How do you get a small protein to grip a helix whose exposed isoleucines and tyrosines sit among charged side chains and glycine-rich loops? Nonpolar surface, charges and bare backbone each call for different chemistry, and all meet at one site on our target, a flavodoxin related protein from Methanobacteriales.

Here is the target sequence: MKTLIVYYSRTGVTKGIAEEISHSLDCDIEEILDKENRSGIIGYIKSGYETVRNKVSEIEPPKNDLSNYELLIIGTPVWAGKMAVPVKTYIEQNRDKIPNLACFCTCGGTGIDGTLNGIAESAQVTPLASFGLKAPELKNGSYSSTIEKFIENIS

And here is our starting minibinder, 70 residues long: QFDFDKLDPDEQRFLRRAARLFKRMRKAGAPLDKDFVRKFFKGLKLPIDEDNLEEALEQFKESGSELENI

Predicted structure:
């Protein structure tokens, strides 16, 4: 399947996982570029508030047209047990074009299942595969088998 | 710098609440530490994971004065 990875990453953690999947699949990859100022403690507090209120925001227009792809892989950090606001915005803006779906998330502690379920619900597509990684796995790098199983399930 | 006046009214009200809480905790002598972050986010009814406390604390130390300006 012709595949596009679309992800948002505030601190680079989600980006690292997205890049590893992209290299393994040799597929196209795109970062969601956030127009909102999320810097500093006000940005941090605002992001938390918007997430709990299920808001959307402004993002740069996508560079890749989803209609050219057979599989979309969405990557997000977990914010307050949900997908990051820029990811929610991307899905809502492109819902009618979403092909087959797979998704992943990265979290500091909790909220993987709620986030993955929220992505599926927002996209209105049942994912072929999904996974989440927690901080211990991310810090010690013990996620290669998880990514391998994910790739097997979408191949 | 945030353009506070361009935020929608409910975000403005929430950030004013956050600023008032920050100022009260600081006036009461609360030091800027991880316990401060836990109490601050709990007071706003926002979740904060233990693994994210250090990052949030660094944001308070670097830019907490922004809350004084609200």
């Amino acid at each position: 399947m012709k595949t596009l990875i679309v992800y948002y990453s505030r601190t680079g953690v989600t980006k690292g996982i997205a890049e590893e999947i992209s290299h393994s699949l040799d597929c196209d990859i795109e970062e969601i570029l956030d127009k909102e100022n999320r810097s500093g403690i006000i940005g941090y507090i605002k992001s938390g508030y918007e997430t709990v209120r299920n808001k959307v925001s402004e993002i740069e227009p996508p560079k890749n047209d989803l209609s050219n792809y057979e599989l979309l892989i969405i990557g997000t950090p977990v914010w307050a047990g949900k997908m990051a606001v820029p990811v929610k915005t991307y899905i809502e803006q492109n819902r009618d074009k979403i092909p087959n779906l797979a998704c992943f998330c990265t979290c500091g502690g909790t909220g993987i299942d709620g986030t993955l379920n929220g992505i599926a619900e927002s996209a209105q597509v049942t994912p072929l595969a999904s996974f989440g990684l927690k901080a211990p796995e991310l810090k010690n790098g013990s996620y290669s088998s998880t990514i391998e199983k994910f790739i097997e399930n979408i191949s | 710098q945030f353009d506070f006046d361009k935020l929608d009214p409910d975000e403005q009200r929430f950030l004013r609440r956050a600023a008032r809480l920050f100022k009260r905790m600081r006036k009461a002598g609360a030091p800027l530490d991880k316990d401060f972050v836990r109490k601050f986010f709990k007071g706003l009814k926002l979740p904060i994971d233990e693994d994210n406390l250090e990052e949030a604390l660094e944001q308070f130390k670097e830019s907490g004065s922004e809350l004084e300006n609200i």

Every structure here is computed, and every statement about binding is inferred from those models, with nothing measured.

The binder's three helices gather around the target helix that carries Ile41, Ile42, Tyr44, Ile45 and Tyr49. Each design is made from the best one so far, which I call the baseline, and is compared with it. Changes are always in the binder, and the residues they contact are always the target's.

We begin with F2Y and D5S in the binder's opening loop, where Phe2 rests against target Asn37, Ile42, Gly43 and Lys46, and Asp5 has no lasting contact. Predicted binding is unchanged. The tyrosine adds a hydrogen bond to the Asn37 backbone but leaves Lys46, perhaps an even trade.

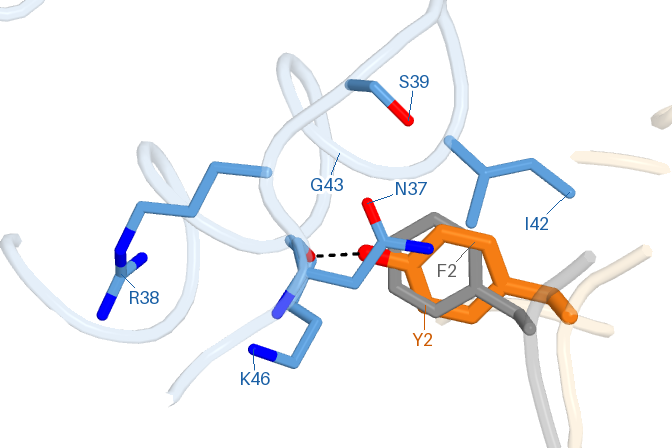
F2Y beside target Asn37, Ile42, Gly43 and Lys46, with the old side chain gray, the new one orange and target residues blue. In every panel, a dashed line is a polar contact in that particular model; the description keeps to bonds found in a majority of the models.

Next come L15G and A18L in helix 1. The binder's Leu15 covers target Ile42 and Ile45, and its Ala18 meets Ile45. The modelled interface deteriorates sharply, and the binder can no longer be placed reliably. Glycine may leave a hole and loosen the helix, or leucine may crowd the site.

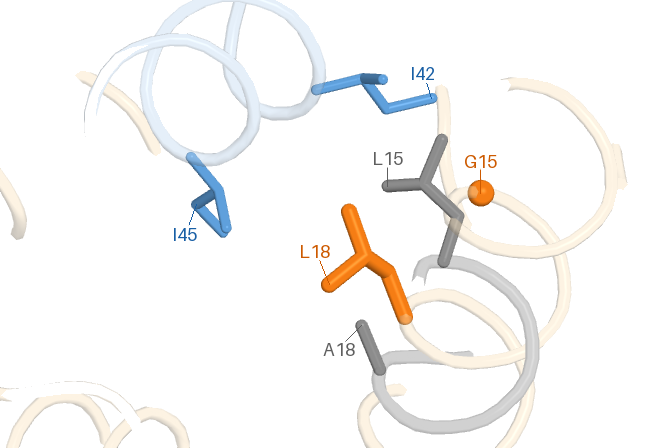
L15G and A18L with target Ile42 and Ile45.

In helix 3 we try Q59N and E62K. Binder Gln59 lies on target Gly40 and Ile41 and hydrogen-bonds to the Gly40 backbone, while position 62 has no regular partner. The pair is predicted to be neutral. Asparagine keeps the packing without the hydrogen bond, suggesting that this bond contributes little.

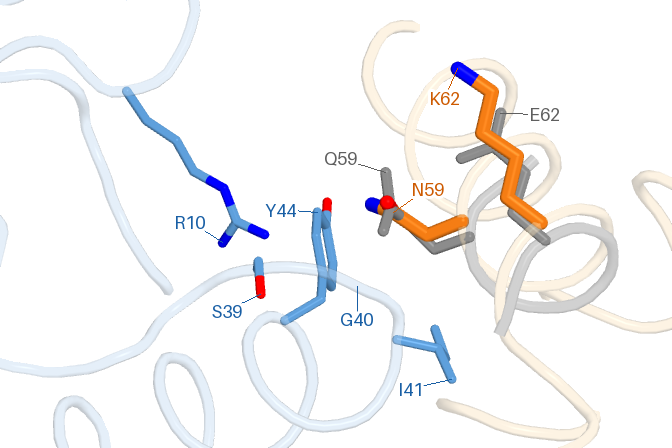
Q59N and E62K, with target Gly40, Ile41 and Tyr44.

Now take D10E, E11D and F60L. The binder's Asp10 grazes target Tyr49 and Lys55, its Glu11 meets Lys46, Tyr49 and the like-charged Glu50, and its Phe60 touches Ile41. Expected affinity stays about level. Position 10 gains salt bridges to Arg53 and Lys55, and leucine still reaches Ile41. Position 11 pairs with Lys55 but loses its packing and remains near Glu50, so gains and losses may cancel.

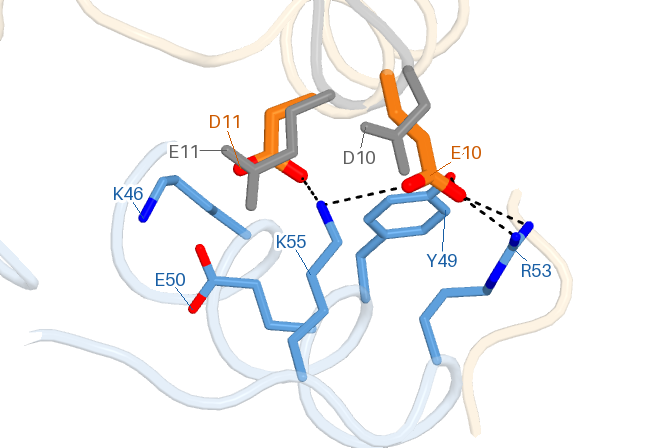
D10E and E11D among target Lys46, Tyr49, Glu50, Arg53 and Lys55.

What about Q1N and A18G? Binder Gln1 only brushes target Asn37, and the alanine sits against Ile45. There is no appreciable shift in predicted binding. Asparagine stays just as peripheral and glycine gives up Ile45, so that small contact seems dispensable.

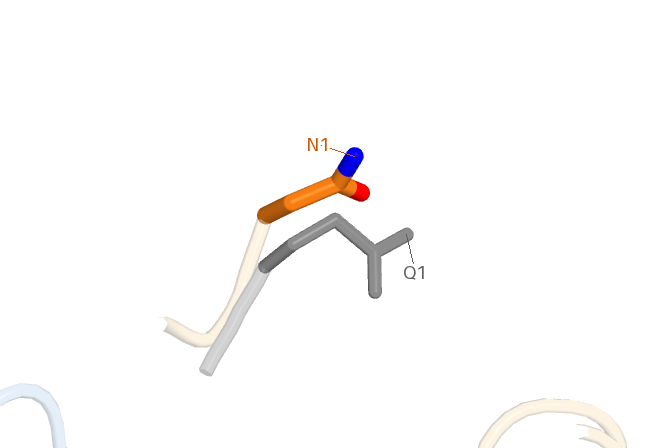
Q1N, with no target residue near enough to be drawn.

I48H and D49G alter the binder loop before helix 3, where Ile48 contacts target Tyr44 and Asp49 skims Gly109 and Thr110. The modelled interface holds steady. Histidine reaches Tyr44, Gly48 and Ala80, while glycine makes no lasting contact and binder Asp51 leaves Gly108, possibly offsetting the gain.

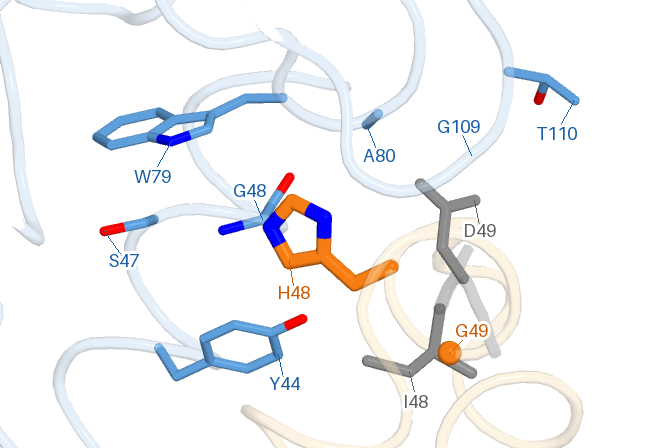
I48H and D49G near target Tyr44, Gly48, Ala80, Gly109 and Thr110.

Consider F2R with P47L. The phenylalanine lies against target Asn37, Ile42, Gly43 and Lys46, and the loop proline against Val52 and Ala80. This design is expected to reduce affinity greatly. It yields no trustworthy bound arrangement, so I can only suggest that a charge near Lys46, or the loss of proline's rigidity, is costly.

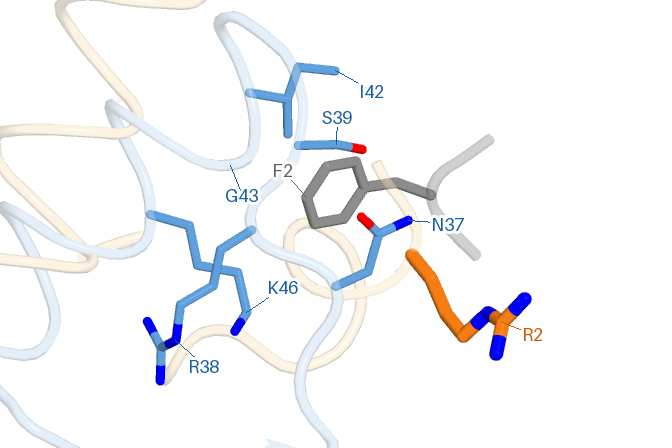
F2R, laid onto the earlier design's pose, with target Asn37, Ile42, Gly43 and Lys46.

We turn to D8P, E55L and S63E. Binder Asp8 and Glu55 form salt bridges with target Lys55 and Arg10 respectively, the glutamate also touches Tyr44, and the serine hydrogen-bonds to the Ile41 backbone. The combination is predicted to be neutral. Both bridges go, but the backbone bond survives and binder Glu11 picks up Lys55, which may compensate.

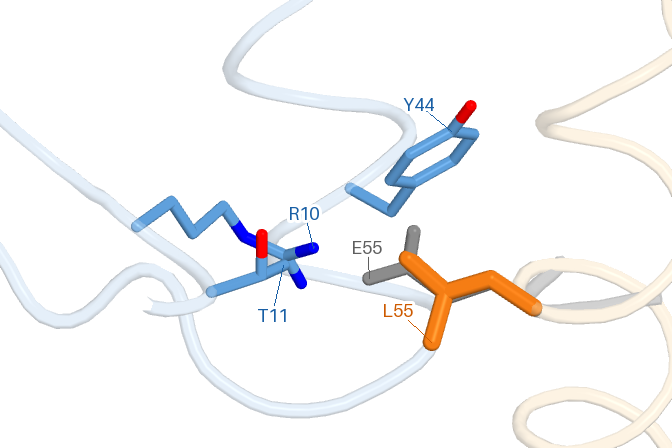
E55L with target Arg10, Thr11 and Tyr44.

Then we have E11V and Q59L. Recall that the glutamate lies on target Lys46 and Tyr49 beside Glu50, and the glutamine bonds to the Gly40 backbone. Predicted binding is improved, and this becomes the baseline. Valine nestles against Lys46, Tyr49 and Lys55, while leucine covers Gly40, Ile41 and now Tyr44. Less charge repulsion and more nonpolar burial are both plausible reasons, and we cannot separate them.

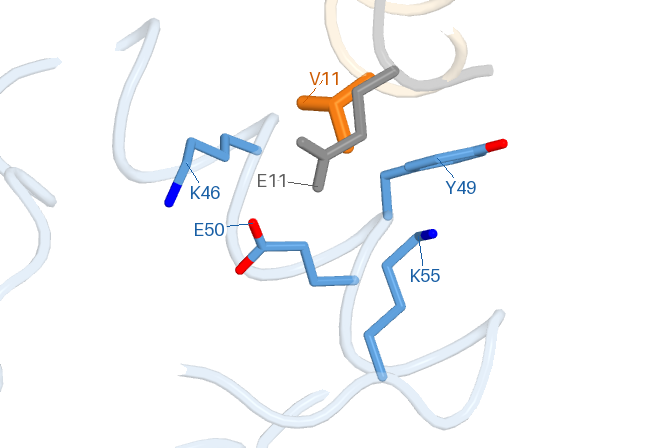
E11V among target Lys46, Tyr49, Glu50 and Lys55.

From there we try F2L and F60I, replacing one ring on target Asn37, Ile42 and Gly43 and another on Ile41. Affinity is expected to stay much the same. Leucine contacts Ile42 and Lys46, and isoleucine keeps Ile41, so aliphatic groups appear adequate in this setting.

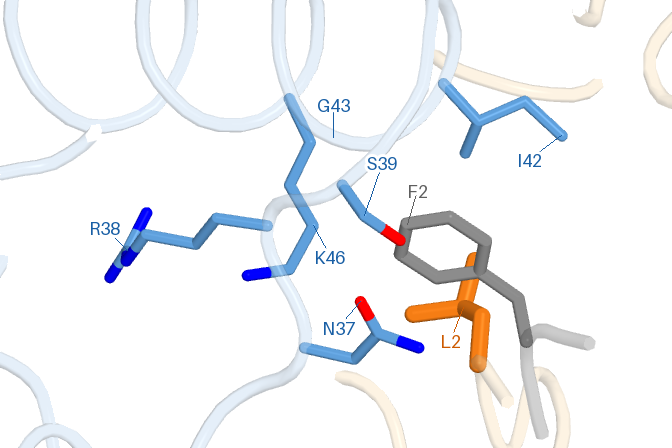
F2L beside target Asn37, Ile42, Gly43 and Lys46.

D10S comes paired with E66N. In this baseline, binder Asp10 hydrogen-bonds to target Tyr49 and forms a salt bridge with Lys55, while binder Glu66 leans on Ile42. Predicted binding is unchanged. Serine hydrogen-bonds to Lys55 and asparagine stays on Ile42, so neither charge looks essential here.

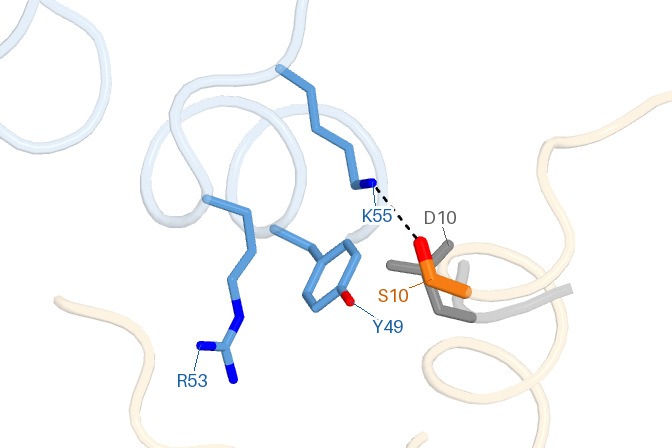
D10S with target Tyr49, Arg53 and Lys55.

Now for V11R and D49R. The valine sits among target Lys46, Tyr49 and Lys55, and the aspartate touches Gly109 and hydrogen-bonds to Thr110. Together the changes are predicted to weaken binding severely. Binder Arg11 finds a salt bridge with Glu50 but comes close to the positive Lys46, and binder Arg49 scarcely reaches the target loop. Repulsion and lost hydrogen bonds could both contribute.

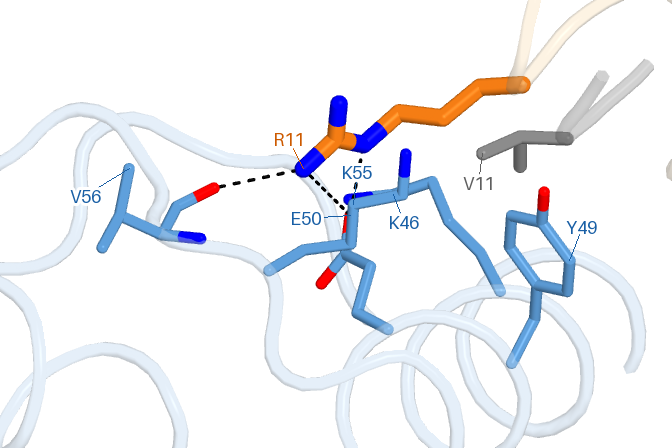
V11R among target Lys46, Tyr49, Glu50, Lys55 and Val56.

A18R and L59E replace an alanine now only glancing off target Ile45 and the leucine on Gly40, Ile41 and Tyr44. Predicted binding is greatly reduced. The glutamate pairs with Arg10, but binder Glu55 loses that same partner, and the new arginine hardly meets Ile45. The likely cost is charge or bulk beside nonpolar surface, with no net gain in salt bridges.

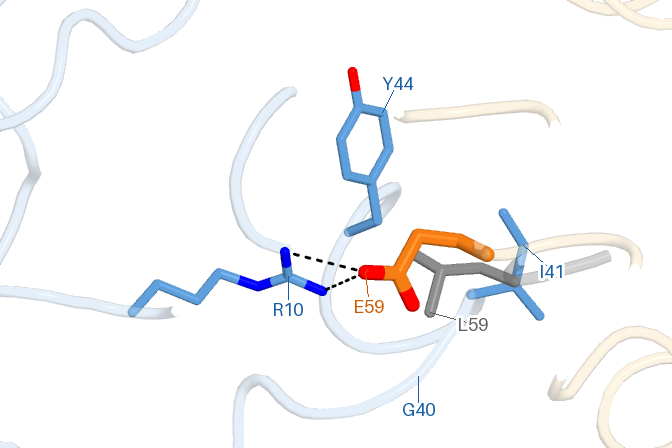
L59E with target Arg10, Gly40, Ile41 and Tyr44.

F2Y returns, this time with F4I and E66D. All the original residues touch target Ile42, and binder Phe2 also meets Asn37 and Gly43. The modelled interface is about as good as before. Tyrosine bonds to the Asn37 backbone, aspartate keeps Ile42 and isoleucine loses it, apparently with little net effect.

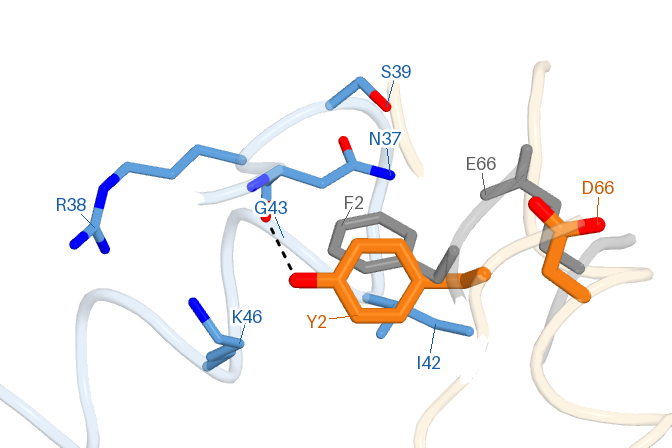
F2Y and E66D, with target Asn37, Ile42 and Gly43.

Another design combines F2Y with D51Y and N52E at the start of helix 3. The phenylalanine sits as before, the aspartate contacts target Gly108, and the asparagine brushes Tyr44 and Gly108. The modelled interface improves, and all three changes join the baseline. Binder Tyr51 spreads over Gly108, Gly109, Ala135 and Pro136, binder Tyr2 bonds to the Asn37 and Gly43 backbones, and the glutamate stays marginal. Since earlier designs with F2Y were neutral, the ring at 51 is a tempting explanation, though it is never tested alone.

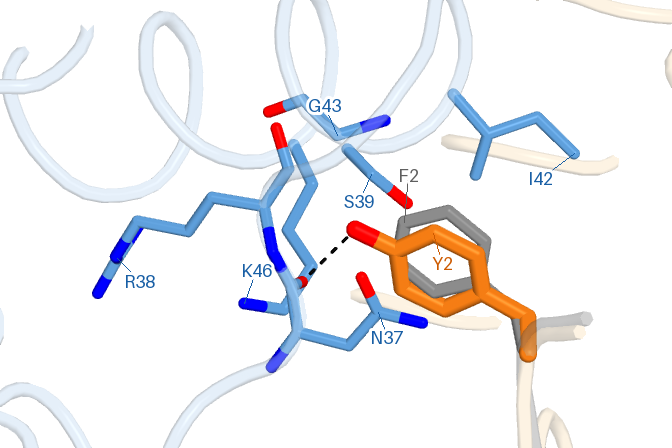
F2Y near target Asn37, Ser39, Ile42 and Gly43.

Farther along helix 3 are S63T and S65P. The binder's Ser63 hydrogen-bonds to the target's Ile41 backbone, and position 65 has no stable contact. This pair is expected to enhance affinity, so we carry both forward. Threonine keeps the bond and adds packing against Gly40, while binder Ile48 regains Tyr44 and binder Glu52 hydrogen-bonds to it. The extra methyl may help, but the contacts do not reveal what proline contributes.

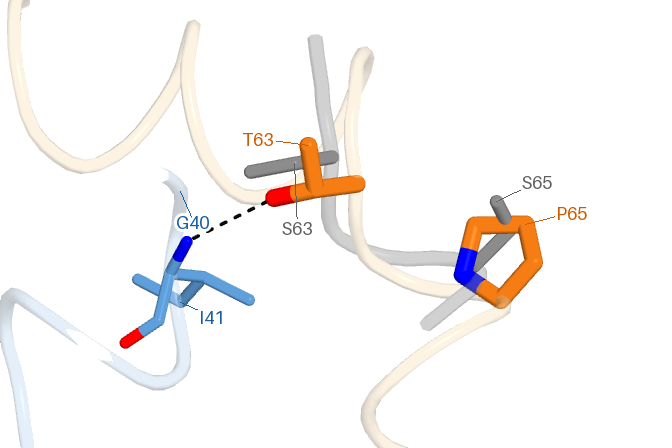
S63T and S65P, with target Gly40 and Ile41.

Next are Y2L, D10N and F60L. The tyrosine bonds to the target backbone at Asn37, Ser39 and Gly43, the aspartate engages Tyr49, Arg53 and Lys55, and the phenylalanine touches Ile41. The set is predicted to be deleterious. Position 60 keeps its contact, but the backbone bonds at 2 and the salt bridges at 10 vanish. Similar changes were tolerated earlier, so these losses may matter more together, or in this baseline.

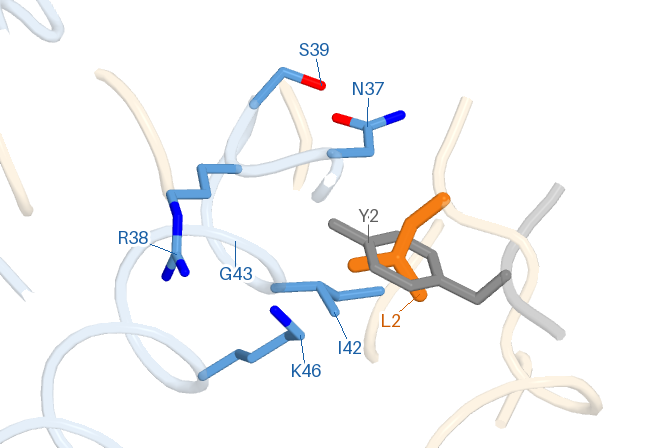
Y2L beside target Asn37, Ser39, Ile42 and Gly43.

Suppose we make D10F, D49N and Y51H. Binder Asp10 has the partners just described, binder Asp49 bonds to the backbone of target Gly108 and Gly109, and the tyrosine spans those glycines, Ala135 and Pro136. Expected affinity falls steeply. Phenylalanine makes only fleeting contact, asparagine bonds to Thr110 instead, and histidine keeps just the glycines. Loosening two separate patches at once may explain the size of the drop.

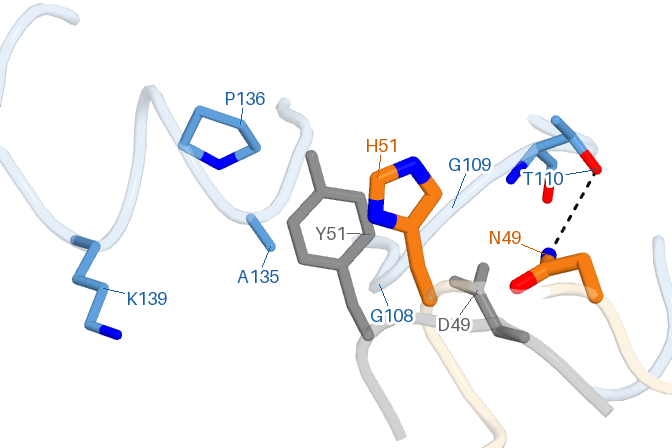
Y51H and D49N with target Gly108, Gly109, Thr110, Ala135 and Pro136.

Y2K and L67Q replace the tyrosine bonded along the target's Asn37 loop and a helix 3 leucine on Ile41 and Ile42. They are predicted to weaken binding. Lysine finds no lasting partner and glutamine merely grazes the isoleucines, probably because these polar chains cover nonpolar surface poorly.

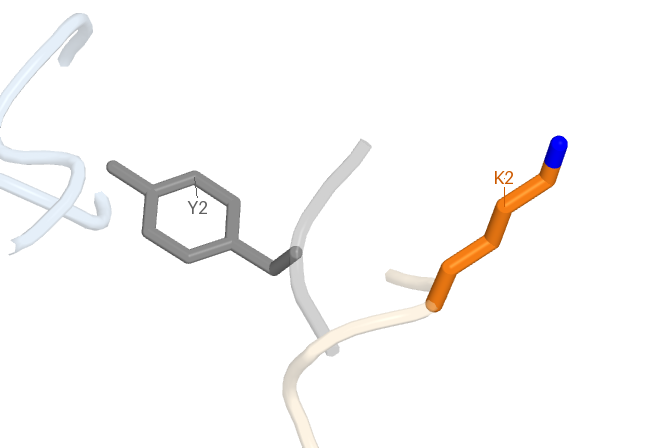
Y2K, with the old binder laid onto the new pose and no target residue near enough to be drawn.

Our best design therefore carries F2Y, E11V, D51Y, N52E, Q59L, S63T and S65P. Its interface is modelled with confidence, and its predicted binding is greatly improved over the start.

Here is its sequence: QYDFDKLDPDVQRFLRRAARLFKRMRKAGAPLDKDFVRKFFKGLKLPIDEYELEEALELFKETGPELENI

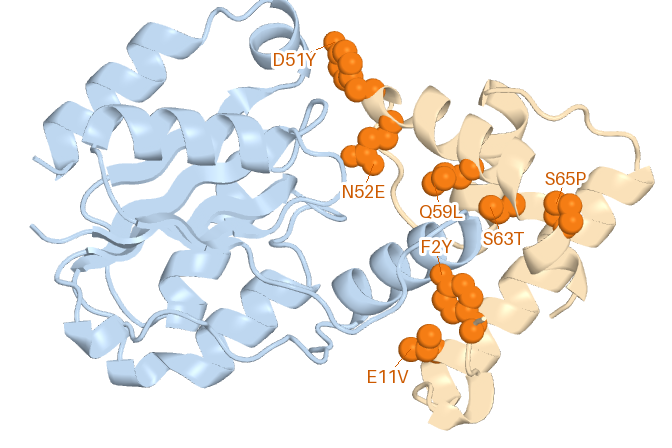
The final complex, with the target pale blue, the binder pale orange and side chains that differ from the start as orange spheres.

So what does this target want? The predictions favor a nonpolar cover for its exposed helix. Binder Phe14, Leu15, Phe40 and Phe41 meet target Ile42, Tyr44, Ile45 and Tyr49, while binder Leu59, Phe60 and Leu67 surround Ile41, with aliphatic residues also tolerated at 60. At binder position 11, between target charges of both signs, the favored designs carry a small uncharged valine.

Around that core, the models favor side chains that engage exposed backbone: tyrosine at 2, aspartate at 49 and threonine at 63, with tyrosine at 51 lying across the target's glycine loop and Pro136. Acids at 8, 10 and 55 complement the target's basic rim, although each can be replaced in some setting without a predicted penalty.

The predictions argue against positive charge at 2, 11 or 49, negative charge at 59, bulk at 18, and giving up the binder's Leu15, Pro47 or Leu67. Because every design changes several residues together, these are preferences inferred from combinations. And a new salt bridge does not by itself signal progress, since each design with improved predicted binding also extends the packing against the target.